Editing a nanobody against Squamosa promoter-binding protein 15

The starting design is a nanobody that lays its CDR3 loop across a helix and a neighbouring strand of the target, Squamosa promoter-binding protein 15. All structures here are predicted, and every verdict on binding is computed from them rather than measured.

Target: MSWVANVMISVDAADSATVETLSEWLRTDAPRRARPDVHGVGFLKLLTSPESNQWGGWKHPECEVWAGALNHADLDALKQRVFEMPWREPNQVQLLVMDQEEGFFRMWMIRGGELRQFAPLQPNEEDEGFYLG

Starting design: ELQLVESGGGLVQAGGSLTVSCAASGFTFGITTMGWSRQAPGKERELVAAIDDDGKTNYADTVKGRFTISRDNAKNTLYLQMNSLKPEDTAMYYCAAIRRLLEGDDVVFRRYWGQGTQVTVSG

The two are predicted to dock like this:
């Protein structure tokens, strides 16, 4: 049974080489969730390059986004590796992860010497407008 | 109680070499990713090198080929060998430990710092 994590990372353009290093680590060294003695879970591809033509619209993107579908990735190891990288602009790092079991993206950012999840405020179901759309 | 104590900083001429070290206590050193960060006056702290528990290293582009991070797990000591030093390397150098924490159900990764050791490269 495969176990897929869909990953996107947005960074400052000055950090393109750092993402390449992260992508190579994913390919060769990253541990697998159920088999930590097995290494390699995938790689990231730059989506916002002019050559990829995968970032739609009529303007050049003002962001640098890399993405990949990773196989059996240990997500704590991925998050720790992202936190360890020598980012030129750590405040611009946005890591989005959709684990197969969840079906939605969670966002992780670096703030105040920490990597933490940032999520939308959870609606309070007792608020009058919650169910009225 | 986590403690990180850096030493070995000083004044060095450009082109010279220096090794700084970090004595660590209060946590299981051998399973902890360790690193060195630096902060020059008026600039934000930046990570320059990291080493994980398997000994795998990663370096900022500005120091690749010149700096070497290493660890001695028997002595709970982290090292940074700095060669071909440039005036731009002048900074306070901080030992860092990366810890995994739980806040409720959420995993948080946090970096803990020592007090730093000053490296000044002249000329």
């Amino acid at each position: 049974m495969s176990w897929v994590a869909n990953v996107m990372i947005s960074v400052d353009a000055a950090d393109s080489a750092t993402v390449e290093t992260l992508s190579e680590w994913l390919r060769t060294d990253a541990p697998r969730r159920a088999r930590p003695d097995v290494h390699g879970v995938g790689f990231l591809k730059l989506l916002t390059s002019p050559e990829s033509n995968q970032w739609g619209g009529w303007k050049h993107p003002e962001c640098e986004v890399w993405a990949g579908a990773l196989n059996h990735a240990d997500l704590d190891a991925l998050k720790q590796r992202v936190f360890e990288m020598p980012w030129r602009e750590p405040n611009q790092v946005q890591l989005l992860v959709m684990d197969q079991e969840e079906g939605f993206f969670r966002m992780w950012m670096i703030r105040g010497g920490e990597l933490r999840q940032f999520a939308p405020l959870q609606p309070n179901e007792e608020d009058e407008g919650f169910y009225l759309g | 109680e986590l403690q990180l104590v850096e030493s070995g900083g000083g004044l060095v001429q450009a082109g010279g070499s220096l090794t700084v070290s970090c004595a660590a206590s209060g946590f299981t050193f051998g399973i902890t990713t360790m690193g060195w960060s630096r902060q020059a006056p008026g600039k934000e702290r930046e990570l320059v090198a990291a080493i994980d528990d398997d000994g795998k290293t990663n370096y900022a582009d500005t120091v690749k080929g010149r700096f070497t991070i290493s660890r001695d797990n028997a002595k709970n000591t982290l090292y940074l060998q700095m060669n071909s030093l440039k005036p731009e390397d002048t900074a306070m150098y901080y030992c860092a430990a990366i810890r995994r924490l739980l806040e409720g159900d959420d995993v948080v990764f946090r970096r803990y710092w020592g007090q730093g050791t000053q490296v000044t490269v002249s000329g």

Numbering is sequential along each chain, with no antibody scheme. Binder Phe109 rests against target Lys79, Gln80, Phe83 and Leu115, and pairs its backbone with that leucine. Binder Arg100, Glu103 and Arg110 form salt bridges with target Asp76, Arg116 and Glu114, respectively. Outside CDR3, binder Thr33 and Leu47 meet target Glu84, and binder Lys56 pairs with target Asp29. Each trial edits the parent, the best binder design so far, and edits carry forward only when they yield a new parent.

Trial 1, p.Asn58Phe/p.Val107Tyr, greatly reduces predicted binding. In the parent, Asn58 in CDR2 grazes the target around Met85 and Pro86, and Val107 in CDR3 brushes target Asp76, Trp108 and Leu115. The variant cannot be placed reliably. An aromatic ring may be too bulky at one or both sites.

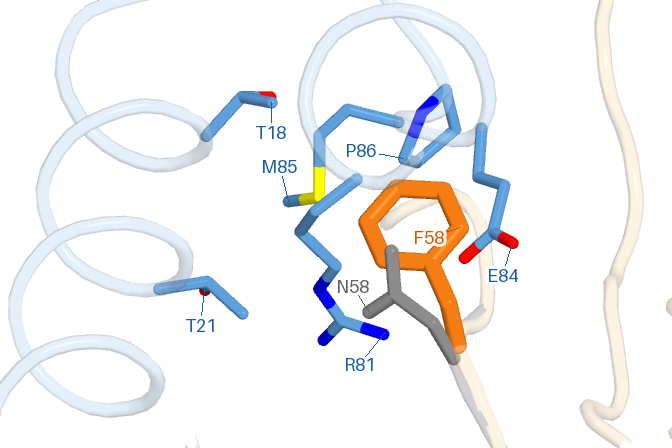
Edit p.Asn58Phe on the parent's pose near target Met85 and Pro86, with the old side chain gray, the new one orange and target residues blue. In every panel, a dashed line is a polar contact in that particular model; some don't hold up in repeat predictions, and the text doesn't count them.

Trial 2 is p.Ile98Val, and predicted binding is improved, making this the parent. At the base of CDR3, isoleucine lies against Phe83 and Glu84 of the target helix, while valine keeps only Phe83. Trimming one carbon may ease crowding beside the charged glutamate while preserving the hydrophobic contact.

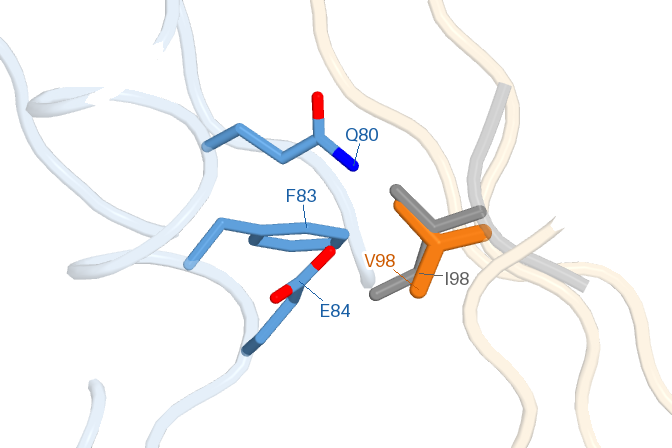
Edit p.Ile98Val beside target Gln80, Phe83 and Glu84.

With p.Glu103Asp/p.Asp106Ser/p.Val107Tyr in trial 3, predicted binding is reduced. Binder Asp103 still pairs with target Arg116, but the serine gives up a hydrogen bond to target Gln117 and the tyrosine makes only glancing contact. Binder Val108 and Arg111 also lose contacts with target Glu114 and Gly113, suggesting that the loop shifts.

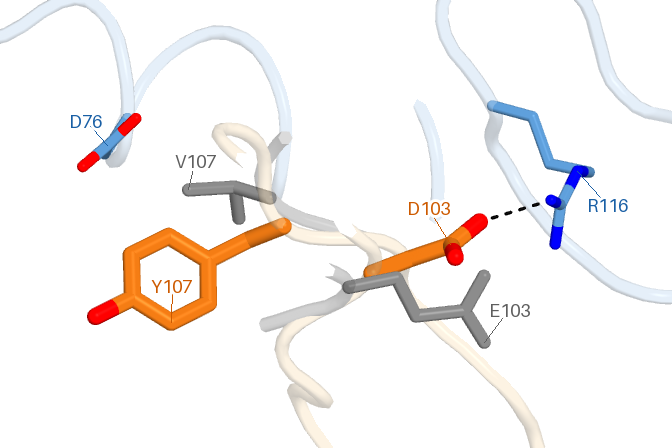
Edits p.Glu103Asp/p.Val107Tyr with target Asp76 and Arg116.

Trial 4 makes p.Arg111Tyr, and predicted binding is sharply reduced. This CDR3 arginine lies on target Phe83, hydrogen bonds to its backbone, and forms a backbone bond with target Gly113. The variant has no dependable pose. A rigid tyrosine perhaps cannot reproduce arginine's combination of packing and hydrogen bonding.

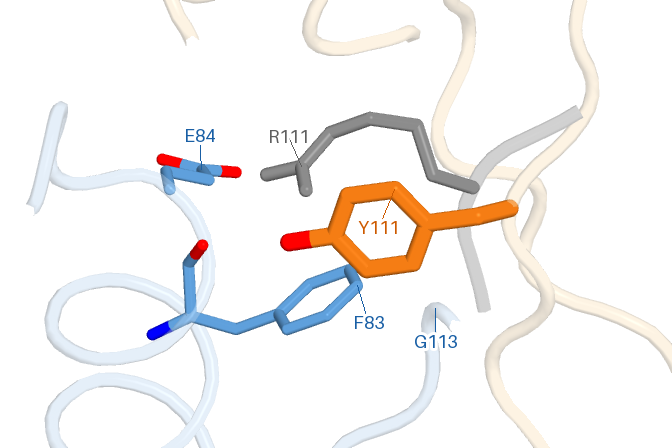
Edit p.Arg111Tyr on the parent's pose, near target Phe83, Glu84 and Gly113.

In trial 5, p.Val107Ile/p.Phe109Val leaves predicted binding greatly reduced, with no convincing complex. Binder Val107 is peripheral, whereas Phe109 spans the target's helix and strand. Losing that broad ring is the likelier cause, though the edits are not tested separately.

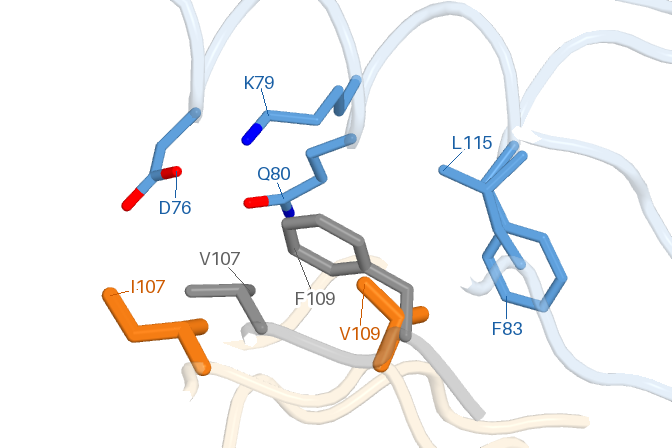
Edits p.Val107Ile/p.Phe109Val on the parent's pose, near target Asp76, Phe83 and Leu115.

Trial 6, p.Arg111Gly, strongly reduces predicted binding, and the binder's placement becomes uncertain. Glycine has no side chain to cover target Phe83, and its flexibility may also loosen the loop.

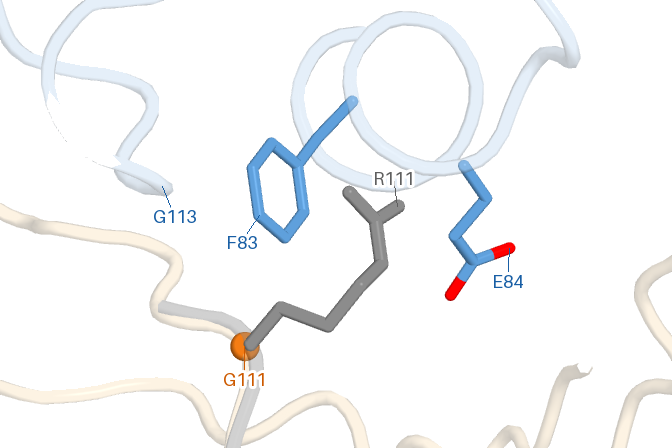
Edit p.Arg111Gly beside target Phe83, Glu84 and Gly113.

For trial 7, p.Thr33Arg/p.Ala50Lys, predicted binding is greatly reduced. The parent's Thr33 in CDR1 hydrogen bonds to target Glu84, which the CDR2 alanine only skims. Positive charges might seem suited to a glutamate, but no reliable pose emerges, possibly because the long side chains lack room.

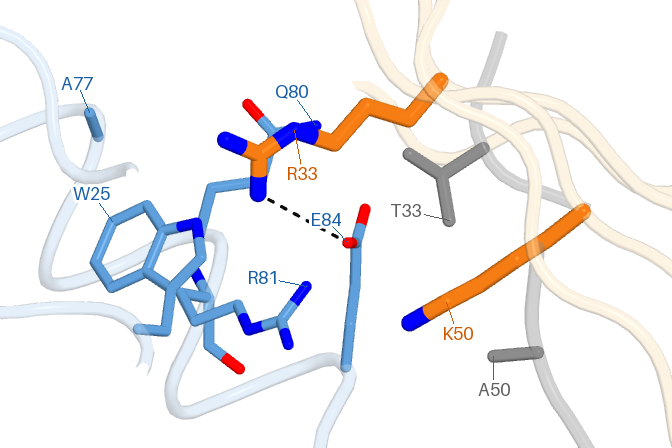
Edits p.Thr33Arg/p.Ala50Lys near target Gln80, Arg81 and Glu84.

Trial 8 combines p.Val107Ile/p.Arg110Tyr/p.Arg111Val, and predicted binding is steeply reduced. The edits remove the side chains that pair with target Glu114 and bond to the backbone of target Phe83. With no trustworthy pose, the loss cannot be assigned, although binder position 111 has already proved sensitive.

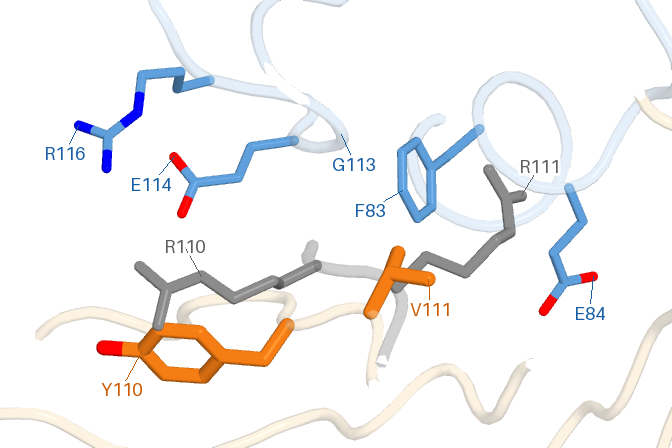
Edits p.Arg110Tyr/p.Arg111Val on the parent's pose, near target Phe83, Glu114 and Arg116.

Trial 9 makes p.Arg110Ser, which improves predicted binding and gives a new parent. The arginine forms a salt bridge with target Glu114 but sits close to the positive target Arg116. Serine still touches the glutamate and hydrogen bonds to it. Relief of repulsion plausibly outweighs losing both the salt bridge and the backbone bond between binder Arg111 and target Gly113.

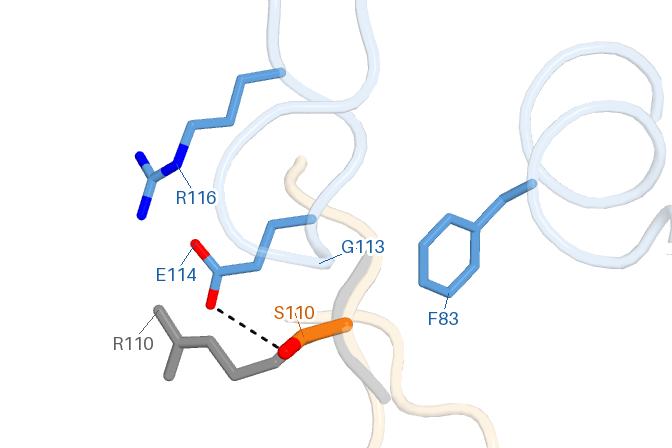
Edit p.Arg110Ser beside target Glu114 and Arg116.

With p.Arg111Phe in trial 10, predicted binding is greatly reduced. The new ring still meets target Phe83 but cannot hydrogen bond to its backbone, and binder Ser110 loses its bond to target Glu114. Simply touching target Phe83 appears insufficient here.

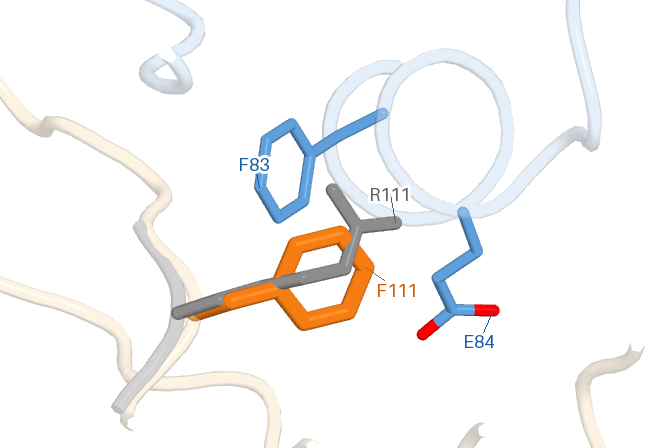
Edit p.Arg111Phe beside target Phe83 and Glu84.

Trial 11, p.Asp106Thr/p.Val107Leu/p.Arg111Ile, sharply reduces predicted binding and leaves the pose unresolved. Binder Asp106 and Val107 make only faint contact in this parent, so suspicion falls mainly on losing the arginine's hold on target Phe83.

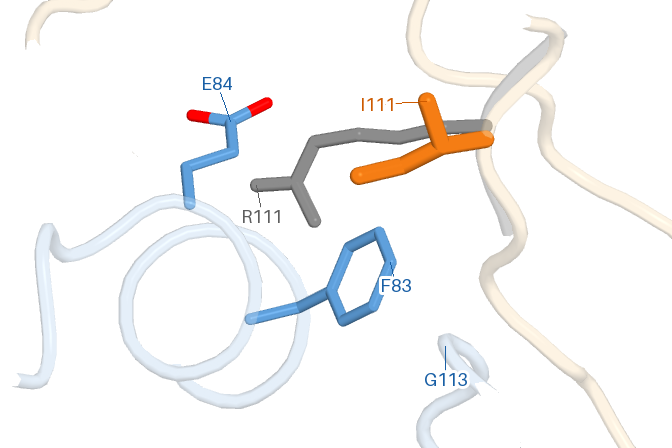
Edit p.Arg111Ile beside target Phe83, Glu84 and Gly113.

Trial 12 combines p.Thr57Pro/p.Leu101Arg/p.Val107Thr. Predicted binding is improved, and the variant becomes the parent. Threonine is about valine's size but carries a hydroxyl, and it hydrogen bonds to target Asp76 while its backbone bonds to target Lys79. Binder Arg101 pairs with target Glu114, though near target Arg116, where leucine had no lasting contact. Binder position 57 stays off the interface.

Alongside, binder Asp106 gains a salt bridge to target Lys79 and hydrogen bonds to target Trp108 and the Gln117 backbone, while binder Ser110 loses its bond to target Glu114. The wider polar network probably explains the gain, but no single edit can be credited.

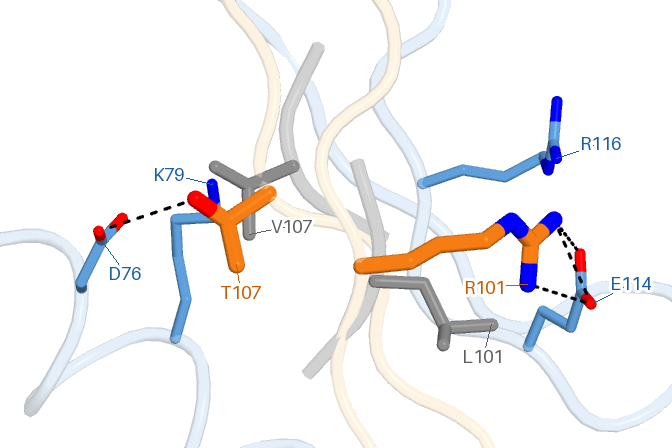
Edits p.Leu101Arg/p.Val107Thr with target Asp76, Lys79, Glu114 and Arg116.

In trial 13, p.Asp52Arg/p.Glu103Arg/p.Ser110Asp greatly reduces predicted binding. Binder Asp52 and Glu103 pair with target Arg81 and Arg116 in the parent, and the serine touches target Glu114. Each edit would bring like charges together, which may be why no credible pose is found.

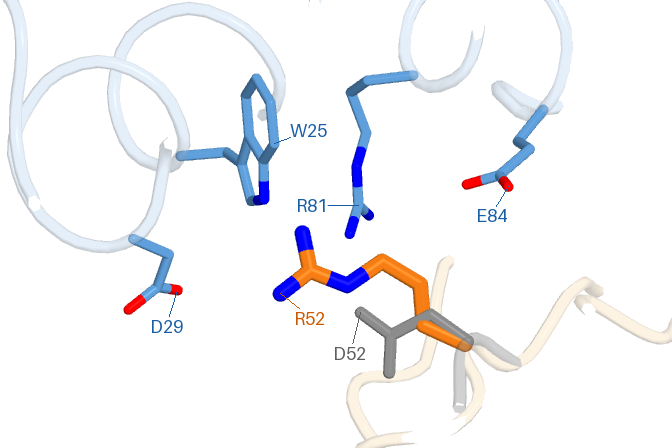
Edit p.Asp52Arg on the parent's pose, near target Trp25, Asp29 and Arg81.

Trial 14 is p.Arg100Ser/p.Arg111Trp, and predicted binding is improved, so both edits pass into a new parent. The serine gives up a salt bridge with target Asp76. Tryptophan loses the bond to the target backbone but covers both Phe83 and Glu84, and binder Thr33 and Val98 gain contacts with target Gln80. Its larger ring system may supply packing that phenylalanine cannot, though the serine could also let the loop settle differently.

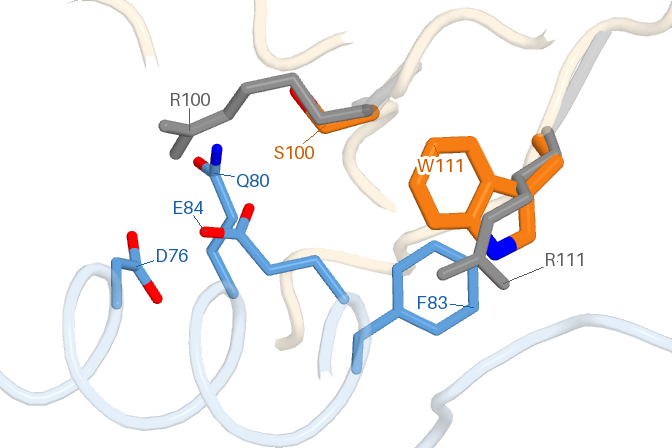
Edits p.Arg100Ser/p.Arg111Trp with target Asp76, Gln80, Phe83 and Glu84.

With p.Asp106Ile/p.Thr107Gln/p.Phe109Trp in trial 15, predicted binding is strongly reduced. Tryptophan keeps the phenylalanine's contacts and also reaches target Asp76. However, isoleucine merely leans on target Gln117, the new glutamine hardly engages, and binder Thr33 loses its bond to target Gln80. Extra bulk seemingly cannot replace the polar bonds of binder Asp106 and Thr107.

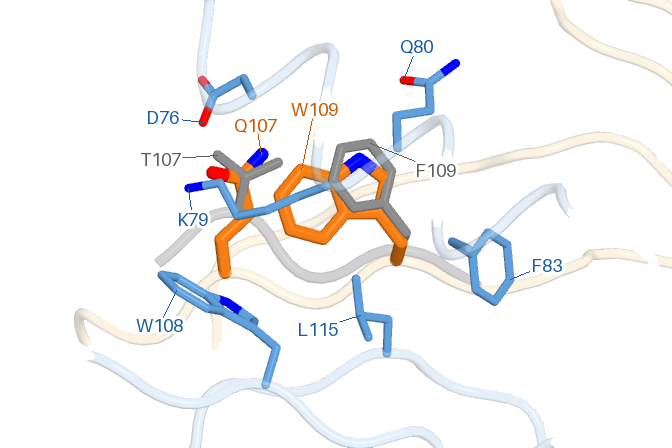
Edits p.Thr107Gln/p.Phe109Trp near target Asp76, Lys79, Phe83 and Trp108.

Trial 16, p.Lys56Thr/p.Ser110Arg/p.Trp111Leu, greatly reduces predicted binding. The arginine regains its salt bridge to target Glu114, but threonine drops the one to target Asp29, and leucine reaches only target Phe83. Binder Asp52 and Val98 also lose their contacts with target Arg81 and Gln80. Together these losses likely outweigh the restored pair.

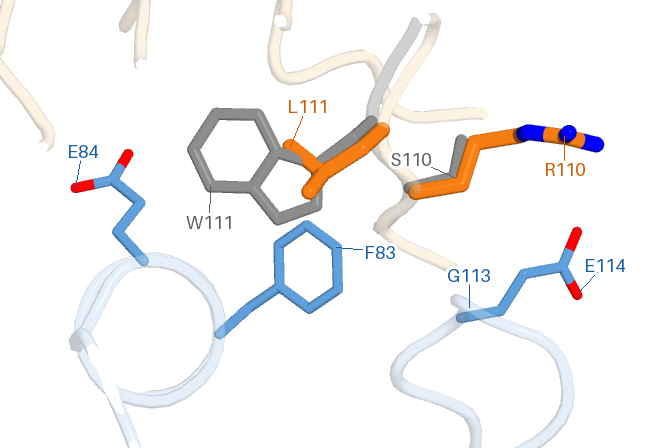
Edits p.Ser110Arg/p.Trp111Leu near target Phe83, Glu84 and Glu114.

The best design overall comes from trial 14, with predicted binding greatly improved over the start and a confidently modelled interface. It carries p.Thr57Pro/p.Ile98Val/p.Arg100Ser/p.Leu101Arg/p.Val107Thr/p.Arg110Ser/p.Arg111Trp.

Final design: ELQLVESGGGLVQAGGSLTVSCAASGFTFGITTMGWSRQAPGKERELVAAIDDDGKPNYADTVKGRFTISRDNAKNTLYLQMNSLKPEDTAMYYCAAVRSRLEGDDTVFSWYWGQGTQVTVSG

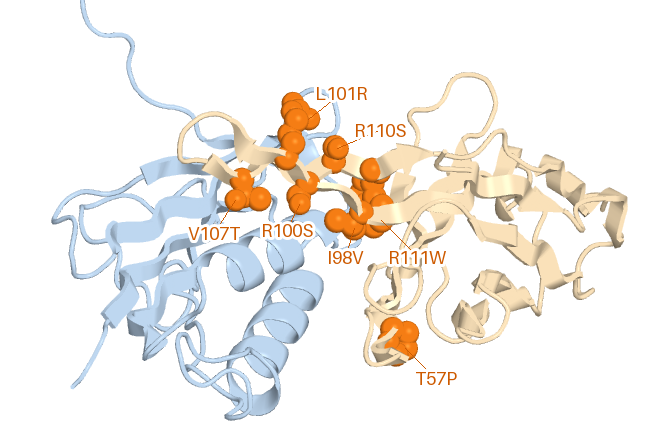
The final complex, with the target pale blue, the binder pale orange and side chains that differ from the start as orange spheres.

The predictions favor a binder that surrounds target Phe83 with phenylalanine at 109, a compact valine at 98, and a side chain at 111 that does more than touch the ring. Arginine serves there with its hydrogen bond, as does the broad tryptophan, tested only alongside Ser100. Around this core they favor small polar binder residues: Thr33 at target Gln80 and Glu84, Asp106 and Thr107 toward target Lys79 and Asp76, and Ser110 beside target Glu114. Charges are best kept complementary, with binder Asp52, Lys56, Arg101 and Glu103 facing target Arg81, Asp29, Glu114 and Arg116, respectively.

The predictions disfavor glycine, phenylalanine and tyrosine at binder position 111. On the less direct evidence of combined edits, they also argue against shrinking the binder's Phe109, putting bulky residues at 107, adding long positive side chains at 33 and 50, and reversing the charges at 52 and 103.